# Side-chain replacements in a nanobody against a plant glycosyltransferase

The starting design is a 114-residue nanobody (VHH) that the model cannot place on its target with confidence. The target is a glycosyltransferase from asterids, possibly a single domain of it.

Target sequence: MTISRQGKKQKVLMFPWLGHGHISPFLELAKKLNNTNLFDIYLCSTPANVSSIKKPLANDGSLAVRFIELHLRELPDLPPHLHTTNGLPLHLMPTLKKAFDKASPKFSRILEELQPDLLIYDLIQH

Starting design: QVQLVESGGGLVQVGGSLRLSCVVSGSVSSLLAMGWYRQAPGKRREMVADIFITGTKNYAGSVKGRFTISRDNAKKTSYLQMNNVKPEDTGVYYCRLIRRGDYWGQGTQVTVSS

A model of the two together, with the target as the first chain:
């Protein structure tokens, strides 16, 4: 039997900012792209965000996106469960952004190894 | 040269369990993610599960709660534990190494009998 003759799906990597208001639109786009059957969709975020996103998706019954965790540096006042803007005390926002910026080499490695055909990201991540 | 070799397929009764293994051999620069896909007769190849080097796991809705993916980085191996199998789980299971240039195994047949 011949292994599948369907075309190779293109890889889409989504890299939104670390808050629900930024992630939610990316998930809606991922759902639409998934319905075309033309894309393998990956979303990169922190473990805290990935955990909170997966719970609603499991109840939806649709697997629209595959997740890649980006692990930020653990700091005494910014433990892993606070690697999100959701519910983050305002005074820790600069600390989160600094930790996020310092993760650039890790994200670059994900890009190099995944070789996505399309990268979709928020402008504030530069 | 990189090769992916699946093992552990075979005949299993409905409600039973089976464990698939995939060993990556050869020189490879990255084991970012390992995945399992399956193809039933007359159907498209579909994702079953994948696991990233960070430990993140993703499952198709049809297998969530029944299948468990894991990996042993030292052995360059991924495992798919299939529990409570159903007739719709029948098909050829393929290992995938998700990286630049994606690699696929030759597949291993899983047949679920009633």
């Amino acid at each position: 039997m011949t292994i599948s003759r369907q075309g190779k799906k293109q890889k889409v990597l989504m890299f939104p900012w670390l808050g629900h208001g930024h992630i939610s639109p990316f998930l809606e786009l991922a759902k639409k792209l998934n319905n075309t059957n033309l894309f393998d969709i990956y979303l990169c975020s922190t473990p805290a965000n990935v955990s909170s996103i997966k719970k609603p998706l499991a109840n939806d019954g649709s697997l629209a996106v595959r997740f890649i965790e980006l692990h930020l540096r653990e700091l005494p006042d910014l433990p892993p469960h606070l690697h999100t803007t959701n519910g983050l005390p305002l005074h820790l926002m600069p600390t989160l952004k600094k930790a996020f910026d310092k993760a650039s080499p890790k994200f670059s490695r994900i890009l190099e190894e995944l070789q996505p055909d399309l990268l979709i990201y928020d402008l504030i991540q530069h | 040269q990189v090769q992916l070799v699946e093992s552990g397929g075979g005949l299993v009764q409905v409600g039973g369990s089976l464990r698939l293994s995939c060993v990556v051999s050869g020189s490879v620069s990255s084991l970012l993610a390992m995945g399992w896909y399956r193809q039933a007769p007359g159907k498209r190849r579909e994702m079953v599960a994948d696991i990233f080097i960070t430990g993140t796991k993703n499952y198709a809705g049809s297998v969530k709660g029944r299948f468990t993916i894991s990996r042993d980085n030292a052995k360059k191996t991924s495992y798919l534990q299939m529990n409570n199998v159903k007739p719709e789980d029948t098909g050829v299971y393929y290992c995938r190494l998700i990286r630049r240039g994606d690699y696929w195994g030759q597949g291993t047949q899983v047949t679920v009998s009633s």

All structures and binding changes described here come from a computational model assessing predicted interfaces, and none is measured. Numbering is sequential along each chain. Each mutant is compared with the reference, the best design up to that point.

## R to L at position 100

Replacing R with L at position 100, in the binder's CDR3, lowers predicted affinity. A positive charge gives way to a hydrophobic branch, but neither design docks reliably, so no contact explains the loss.

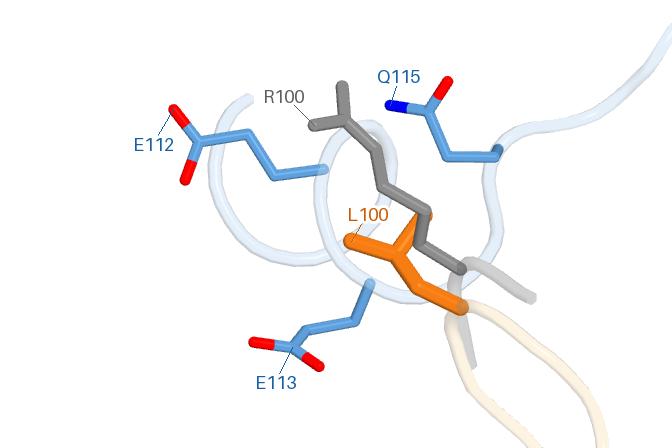
R to L at binder position 100, with the old side chain gray, the new one orange, and target E112, E113 and Q115 blue. Only one of the repeated predictions is pictured each time, with dashes for its possible hydrogen bonds; a bond that most other predictions lack is treated as absent in the text.

## N to D at position 58

With N to D at position 58, in CDR2, the modelled interface deteriorates. Aspartate keeps the shape of asparagine but adds a charge and cannot donate side-chain hydrogen bonds. The placement remains uncertain.

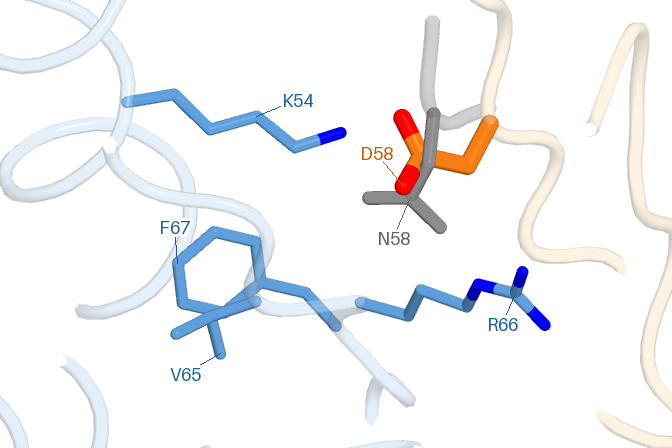
N to D at binder position 58, with target K54, R66 and F67.

## F to Y at position 52

F to Y at position 52, also in CDR2, is predicted to be harmful. The ring gains a hydroxyl, and the binder still finds no settled position.

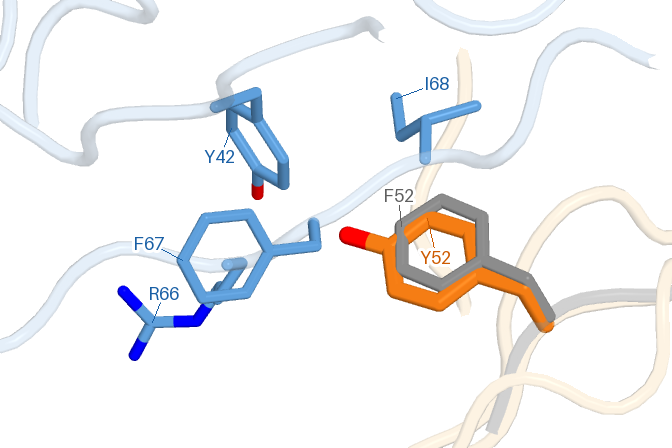
F to Y at binder position 52, with target Y42, F67 and I68.

## N to G at position 58

The mutant with N to G at position 58 is less likely to bind, by the model. Glycine removes the side chain and loosens the backbone, though without a reliable pose neither effect can be blamed.

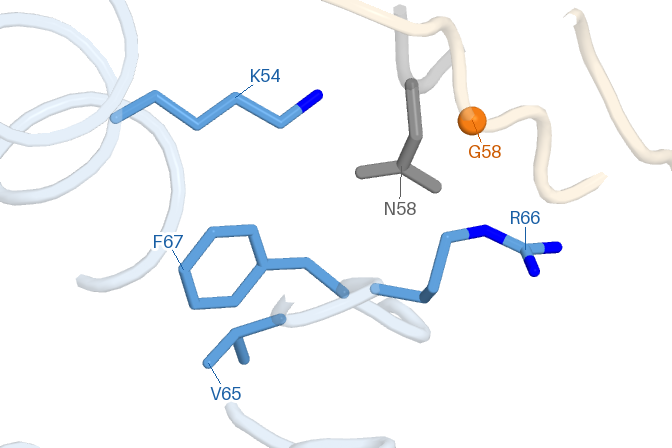
N to G at binder position 58, with target K54, R66 and F67.

## T to H at position 54

T to H at position 54, in CDR2, leaves predicted affinity about level. The larger polar side chain does not settle the docking, and the reference keeps threonine.

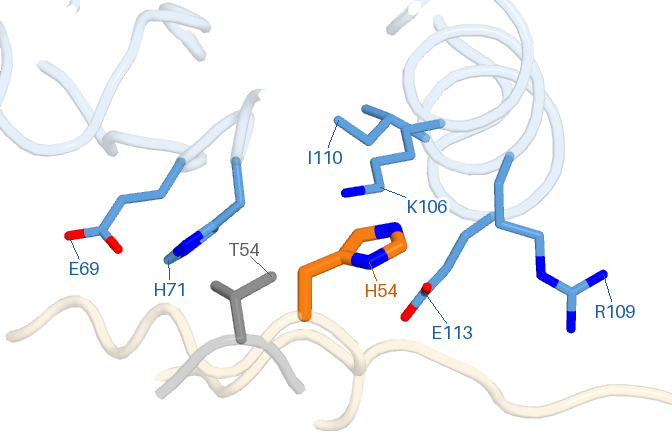
T to H at binder position 54, with target E69, H71 and I110.

## D to N at position 102

D to N at position 102, in CDR3, is predicted to be harmless. Neutralizing this acid leaves the pose undefined, and the replacement is not retained.

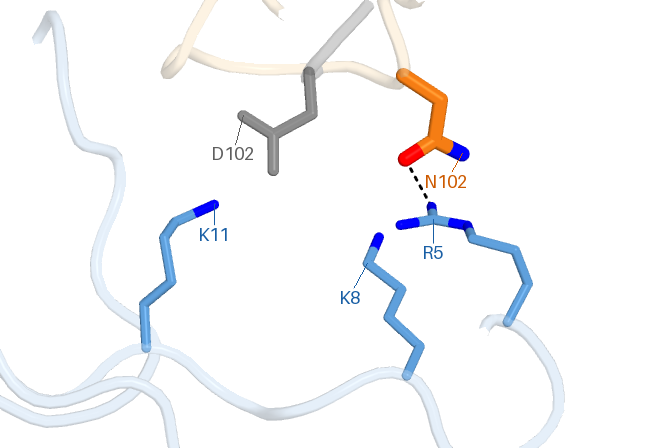
D to N at binder position 102, with target R5, K8 and K11.

## F to M at position 52

With F to M at position 52, the modelled interface improves greatly. The binder now adopts a defined pose, with M52 resting against Y42 and I68, both in target strands. A flexible, unbranched side chain probably fits this hydrophobic patch where the rigid rings of phenylalanine and tyrosine cannot. This mutant becomes the reference.

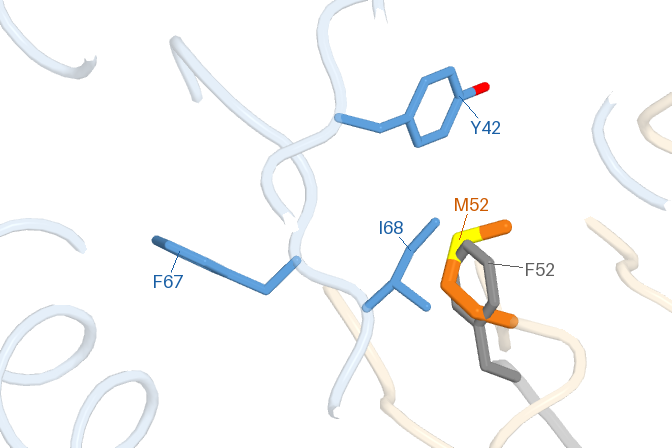
F to M at binder position 52, with target Y42, F67 and I68.

## A to N at position 33

Predicted affinity is higher after A to N at position 33, in CDR1. The alanine makes no lasting contact, whereas the asparagine hydrogen-bonds to the backbone of E113 in a target helix. Binder I53 also gains packing against target R109, and the backbone of binder R100 bonds to target Q115. These gains apparently outweigh the loss of packing between binder M47 and target L63, and of a salt bridge between binder D102 and target K11. N33 is carried forward.

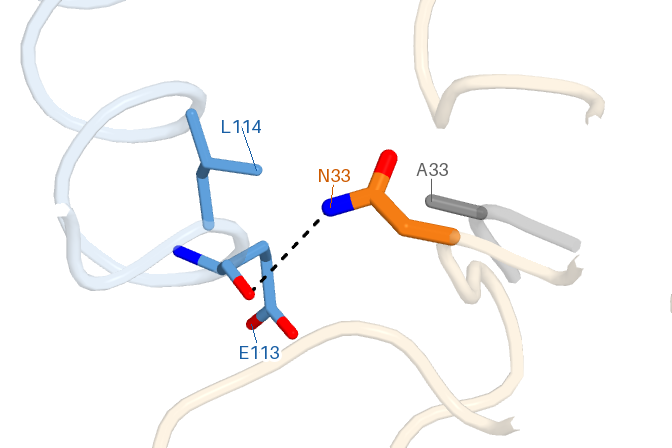
A to N at binder position 33, with target E113 and L114.

## I to L at position 53

I to L at position 53, in CDR2, makes little difference to predicted affinity. Both isomers lie against R109, I110 and E113 of the target helix, suggesting that the site tolerates either branching pattern. Isoleucine stays.

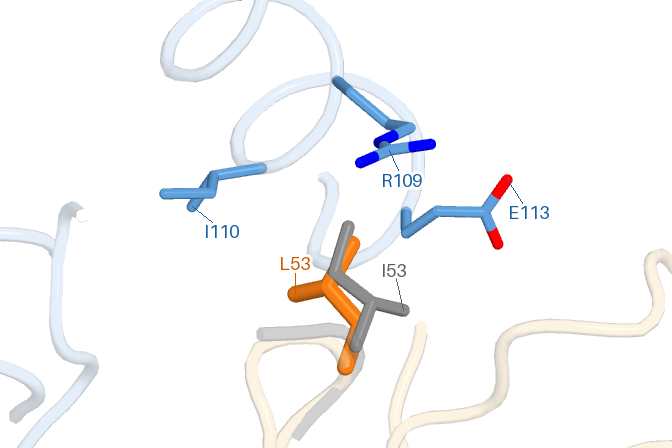
I to L at binder position 53, with target R109, I110 and E113.

## N to M at position 58

N to M at position 58 is predicted to be very harmful. In the reference, binder N58 lies against target R66 and hydrogen-bonds to the backbone of target F67. Methionine has no amide to reproduce that bond, and the defined pose is lost.

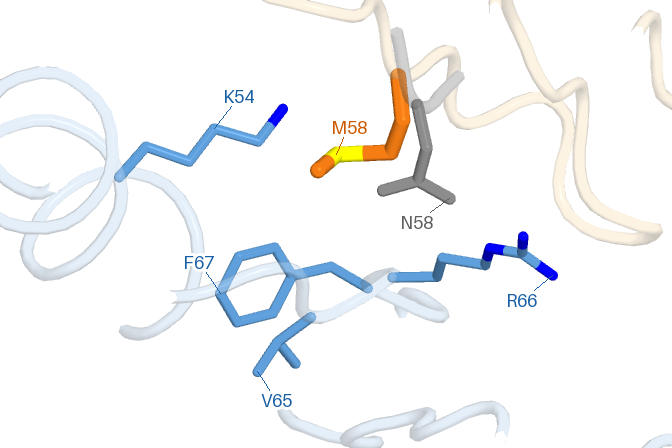
N to M at binder position 58, with target K54, R66 and F67.

## T to E at position 56

The modelled interface deteriorates sharply with T to E at position 56, in CDR2. The threonine sits against target F67, I68 and E69, hydrogen-bonding to both the backbone and side chain of E69. Glutamate is longer and lacks the hydroxyl, which may be why the mutant no longer docks reliably.

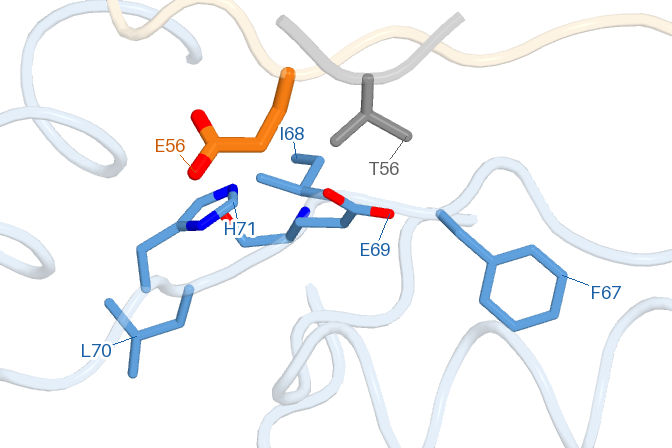
T to E at binder position 56, with target F67, I68 and E69.

## N to Y at position 58

N to Y at position 58 makes the binder much less likely to bind, by the model, and its placement becomes uncertain. Tyrosine can donate a hydrogen bond, but its hydroxyl probably lies too far out to take over the bond to the backbone of target F67.

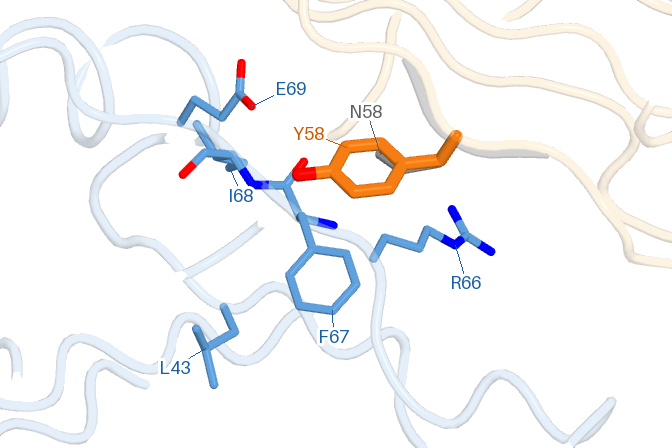
N to Y at binder position 58, overlaid on the reference pose, with target R66, F67 and I68.

## T to R at position 56

Predicted affinity is far lower with T to R at position 56. Arginine could in principle pair with target E69, yet the binder loses its pose. Since both charges fare badly here, the likelier requirement is a short side chain that hydrogen-bonds close to the strand.

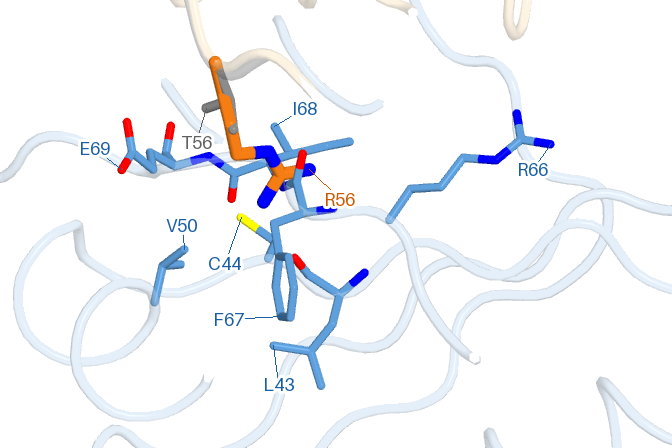
T to R at binder position 56, overlaid on the reference pose, with target F67, I68 and E69.

## S to Y at position 29

S to Y at position 29, in CDR1, is predicted to be strongly harmful. Serine only grazes target R109 and E113, and tyrosine makes no consistent contact. Binder R100 gains a hydrogen bond to target Q115 and binder D102 a salt bridge to target K11, so the contacts do not explain the size of the loss.

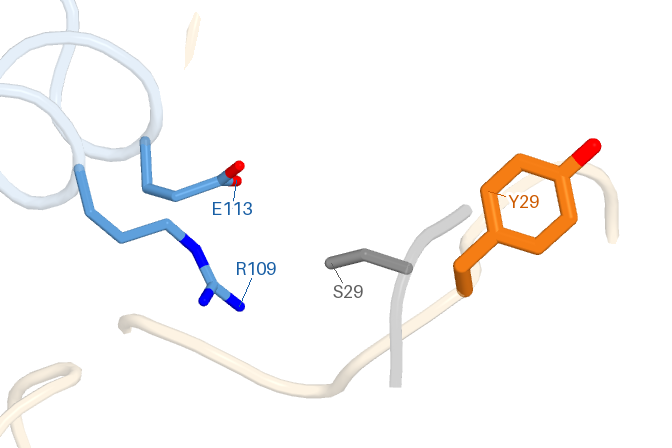
S to Y at binder position 29, with target R109 and E113.

## N to E at position 58

With N to E at position 58, predicted affinity falls steeply and no reliable pose remains. An acid might seem suited to nearby target R66, but it cannot donate a hydrogen bond to the F67 backbone. The results at this position together suggest that both the reach and the amide of asparagine matter.

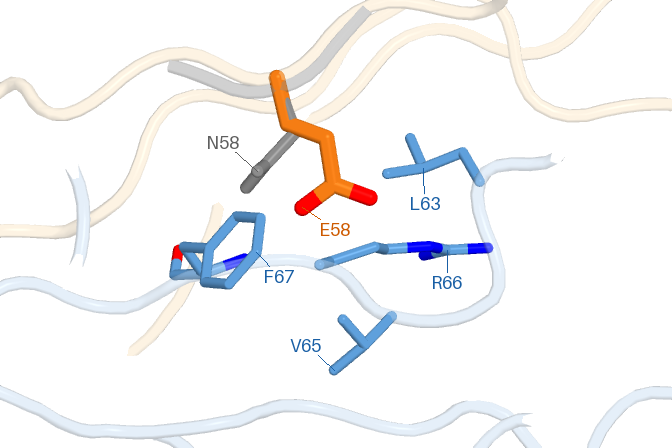
N to E at binder position 58, overlaid on the reference pose, with target V65, R66 and F67.

## R to N at position 99

R to N at position 99, in CDR3, is predicted to be helpful. Arginine only brushes target K11 and the stretch from E112 to Q115, whereas asparagine hydrogen-bonds to target E113. The pose shifts, bringing binder I98 against target K11 and L114, and binder R44 against target N37. Binder D50 loses its salt bridge to target R66, and binder R100 lets go of target Q115. The shorter side chain may let the loop seat more closely. This mutant is the new reference.

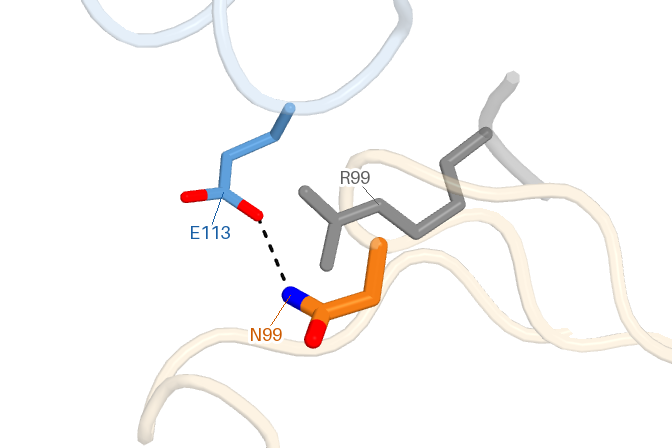
R to N at binder position 99, with the earlier binder overlaid on the mutant's pose and target E113 shown.

## M to F at position 52

Reverting M to F at position 52 makes binding far less likely, by the model. The packing against target Y42 and I68 disappears along with the defined pose. Even with N33 and N99 present, the site appears not to accommodate a ring.

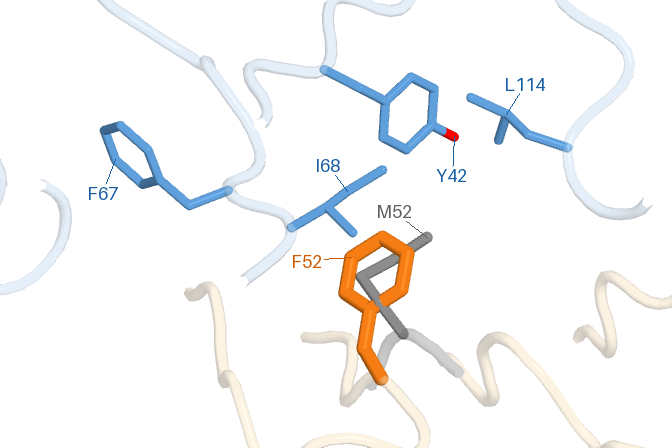
M to F at binder position 52, with target Y42, I68 and L114.

## S to R at position 29

The modelled interface deteriorates greatly with S to R at position 29. In the current reference, serine hydrogen-bonds to target E113. Arginine instead forms salt bridges with target E112 and E113, and other polar contacts appear, including binder D50 with target R66. However, binder R44 no longer packs against target N37, nor binder I98 against target K11. As with tyrosine, bulk here may disturb the overall fit, although the contacts leave the cause uncertain.

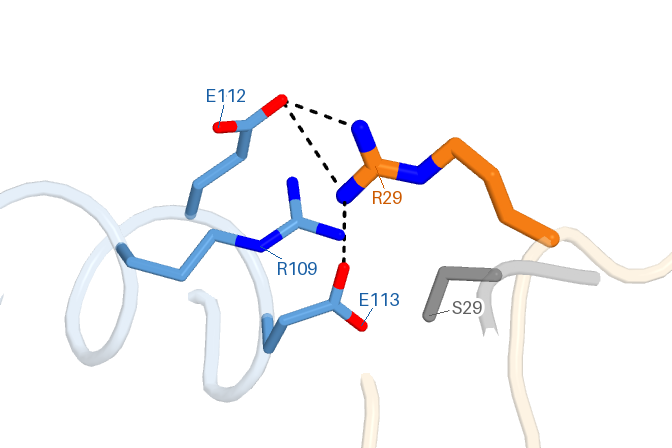
S to R at binder position 29, with target R109, E112 and E113.

## R to N at position 100

R to N at position 100 lowers predicted affinity drastically. Despite the like charge of nearby target R109, the arginine packs against target E112 and E113 and forms salt bridges with them, while its backbone bonds to that of E113. The asparagine mutant has no dependable pose. Together with the leucine result, this suggests a need for a long, positive side chain.

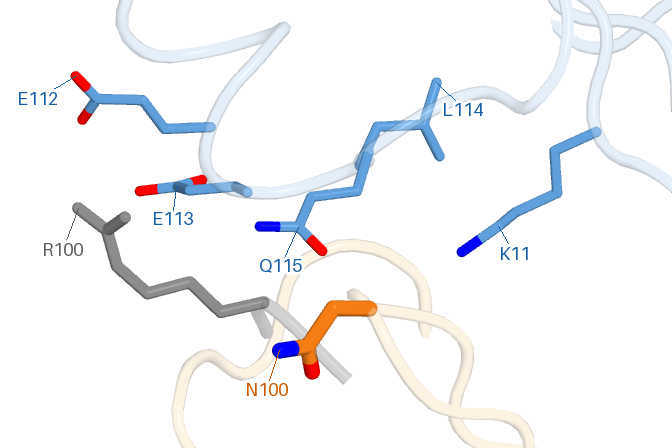
R to N at binder position 100, with target E112, E113 and Q115.

## The resulting design

The best design carries F to M at position 52, A to N at position 33 and R to N at position 99. Its modelled interface is confidently placed and greatly improved over the start, although binder N33 is no longer among its main contacts.

Final design: QVQLVESGGGLVQVGGSLRLSCVVSGSVSSLLNMGWYRQAPGKRREMVADIMITGTKNYAGSVKGRFTISRDNAKKTSYLQMNNVKPEDTGVYYCRLINRGDYWGQGTQVTVSS

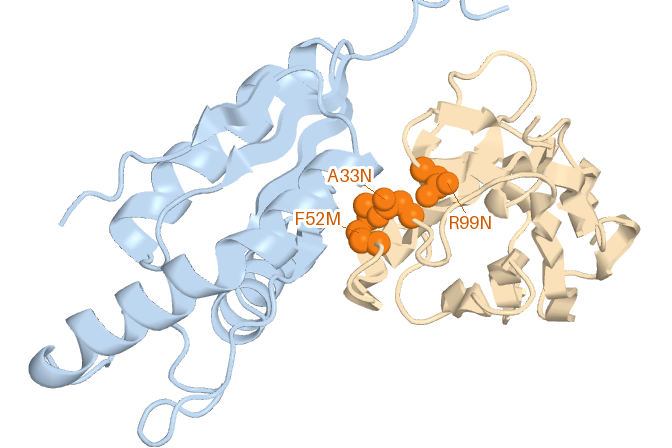
The whole complex, with the target pale blue, the binder pale orange and the side chains that differ from the start as orange spheres.

## What the predictions favor against this target

On the target's strands, the predictions favor a close fit by CDR2. Binder position 52 wants flexible, hydrophobic methionine against target Y42 and I68. Position 56 wants a short hydroxyl-bearing side chain at target E69, and position 58 an asparagine that reaches the backbone of target F67.

On the target's helix, they favor a long, positive side chain at binder position 100, facing target E112 and E113. Compact polar residues suit binder positions 29 and 99, both bonding to E113, and asparagine is preferred to alanine at 33. Binder position 53 accepts isoleucine or leucine. Around these, binder Y37 bonds to target R66, and salt bridges join binder R96 to target D40 and binder D102 to target K11, though these pairs are untested in the final pose.

The predictions argue against rings at binder position 52, long charged residues at 56, bulk at 29, and giving up N58 or R100. Opposite charges alone are a poor guide here, since the model appears to reward a side chain of the right length over an extra salt bridge.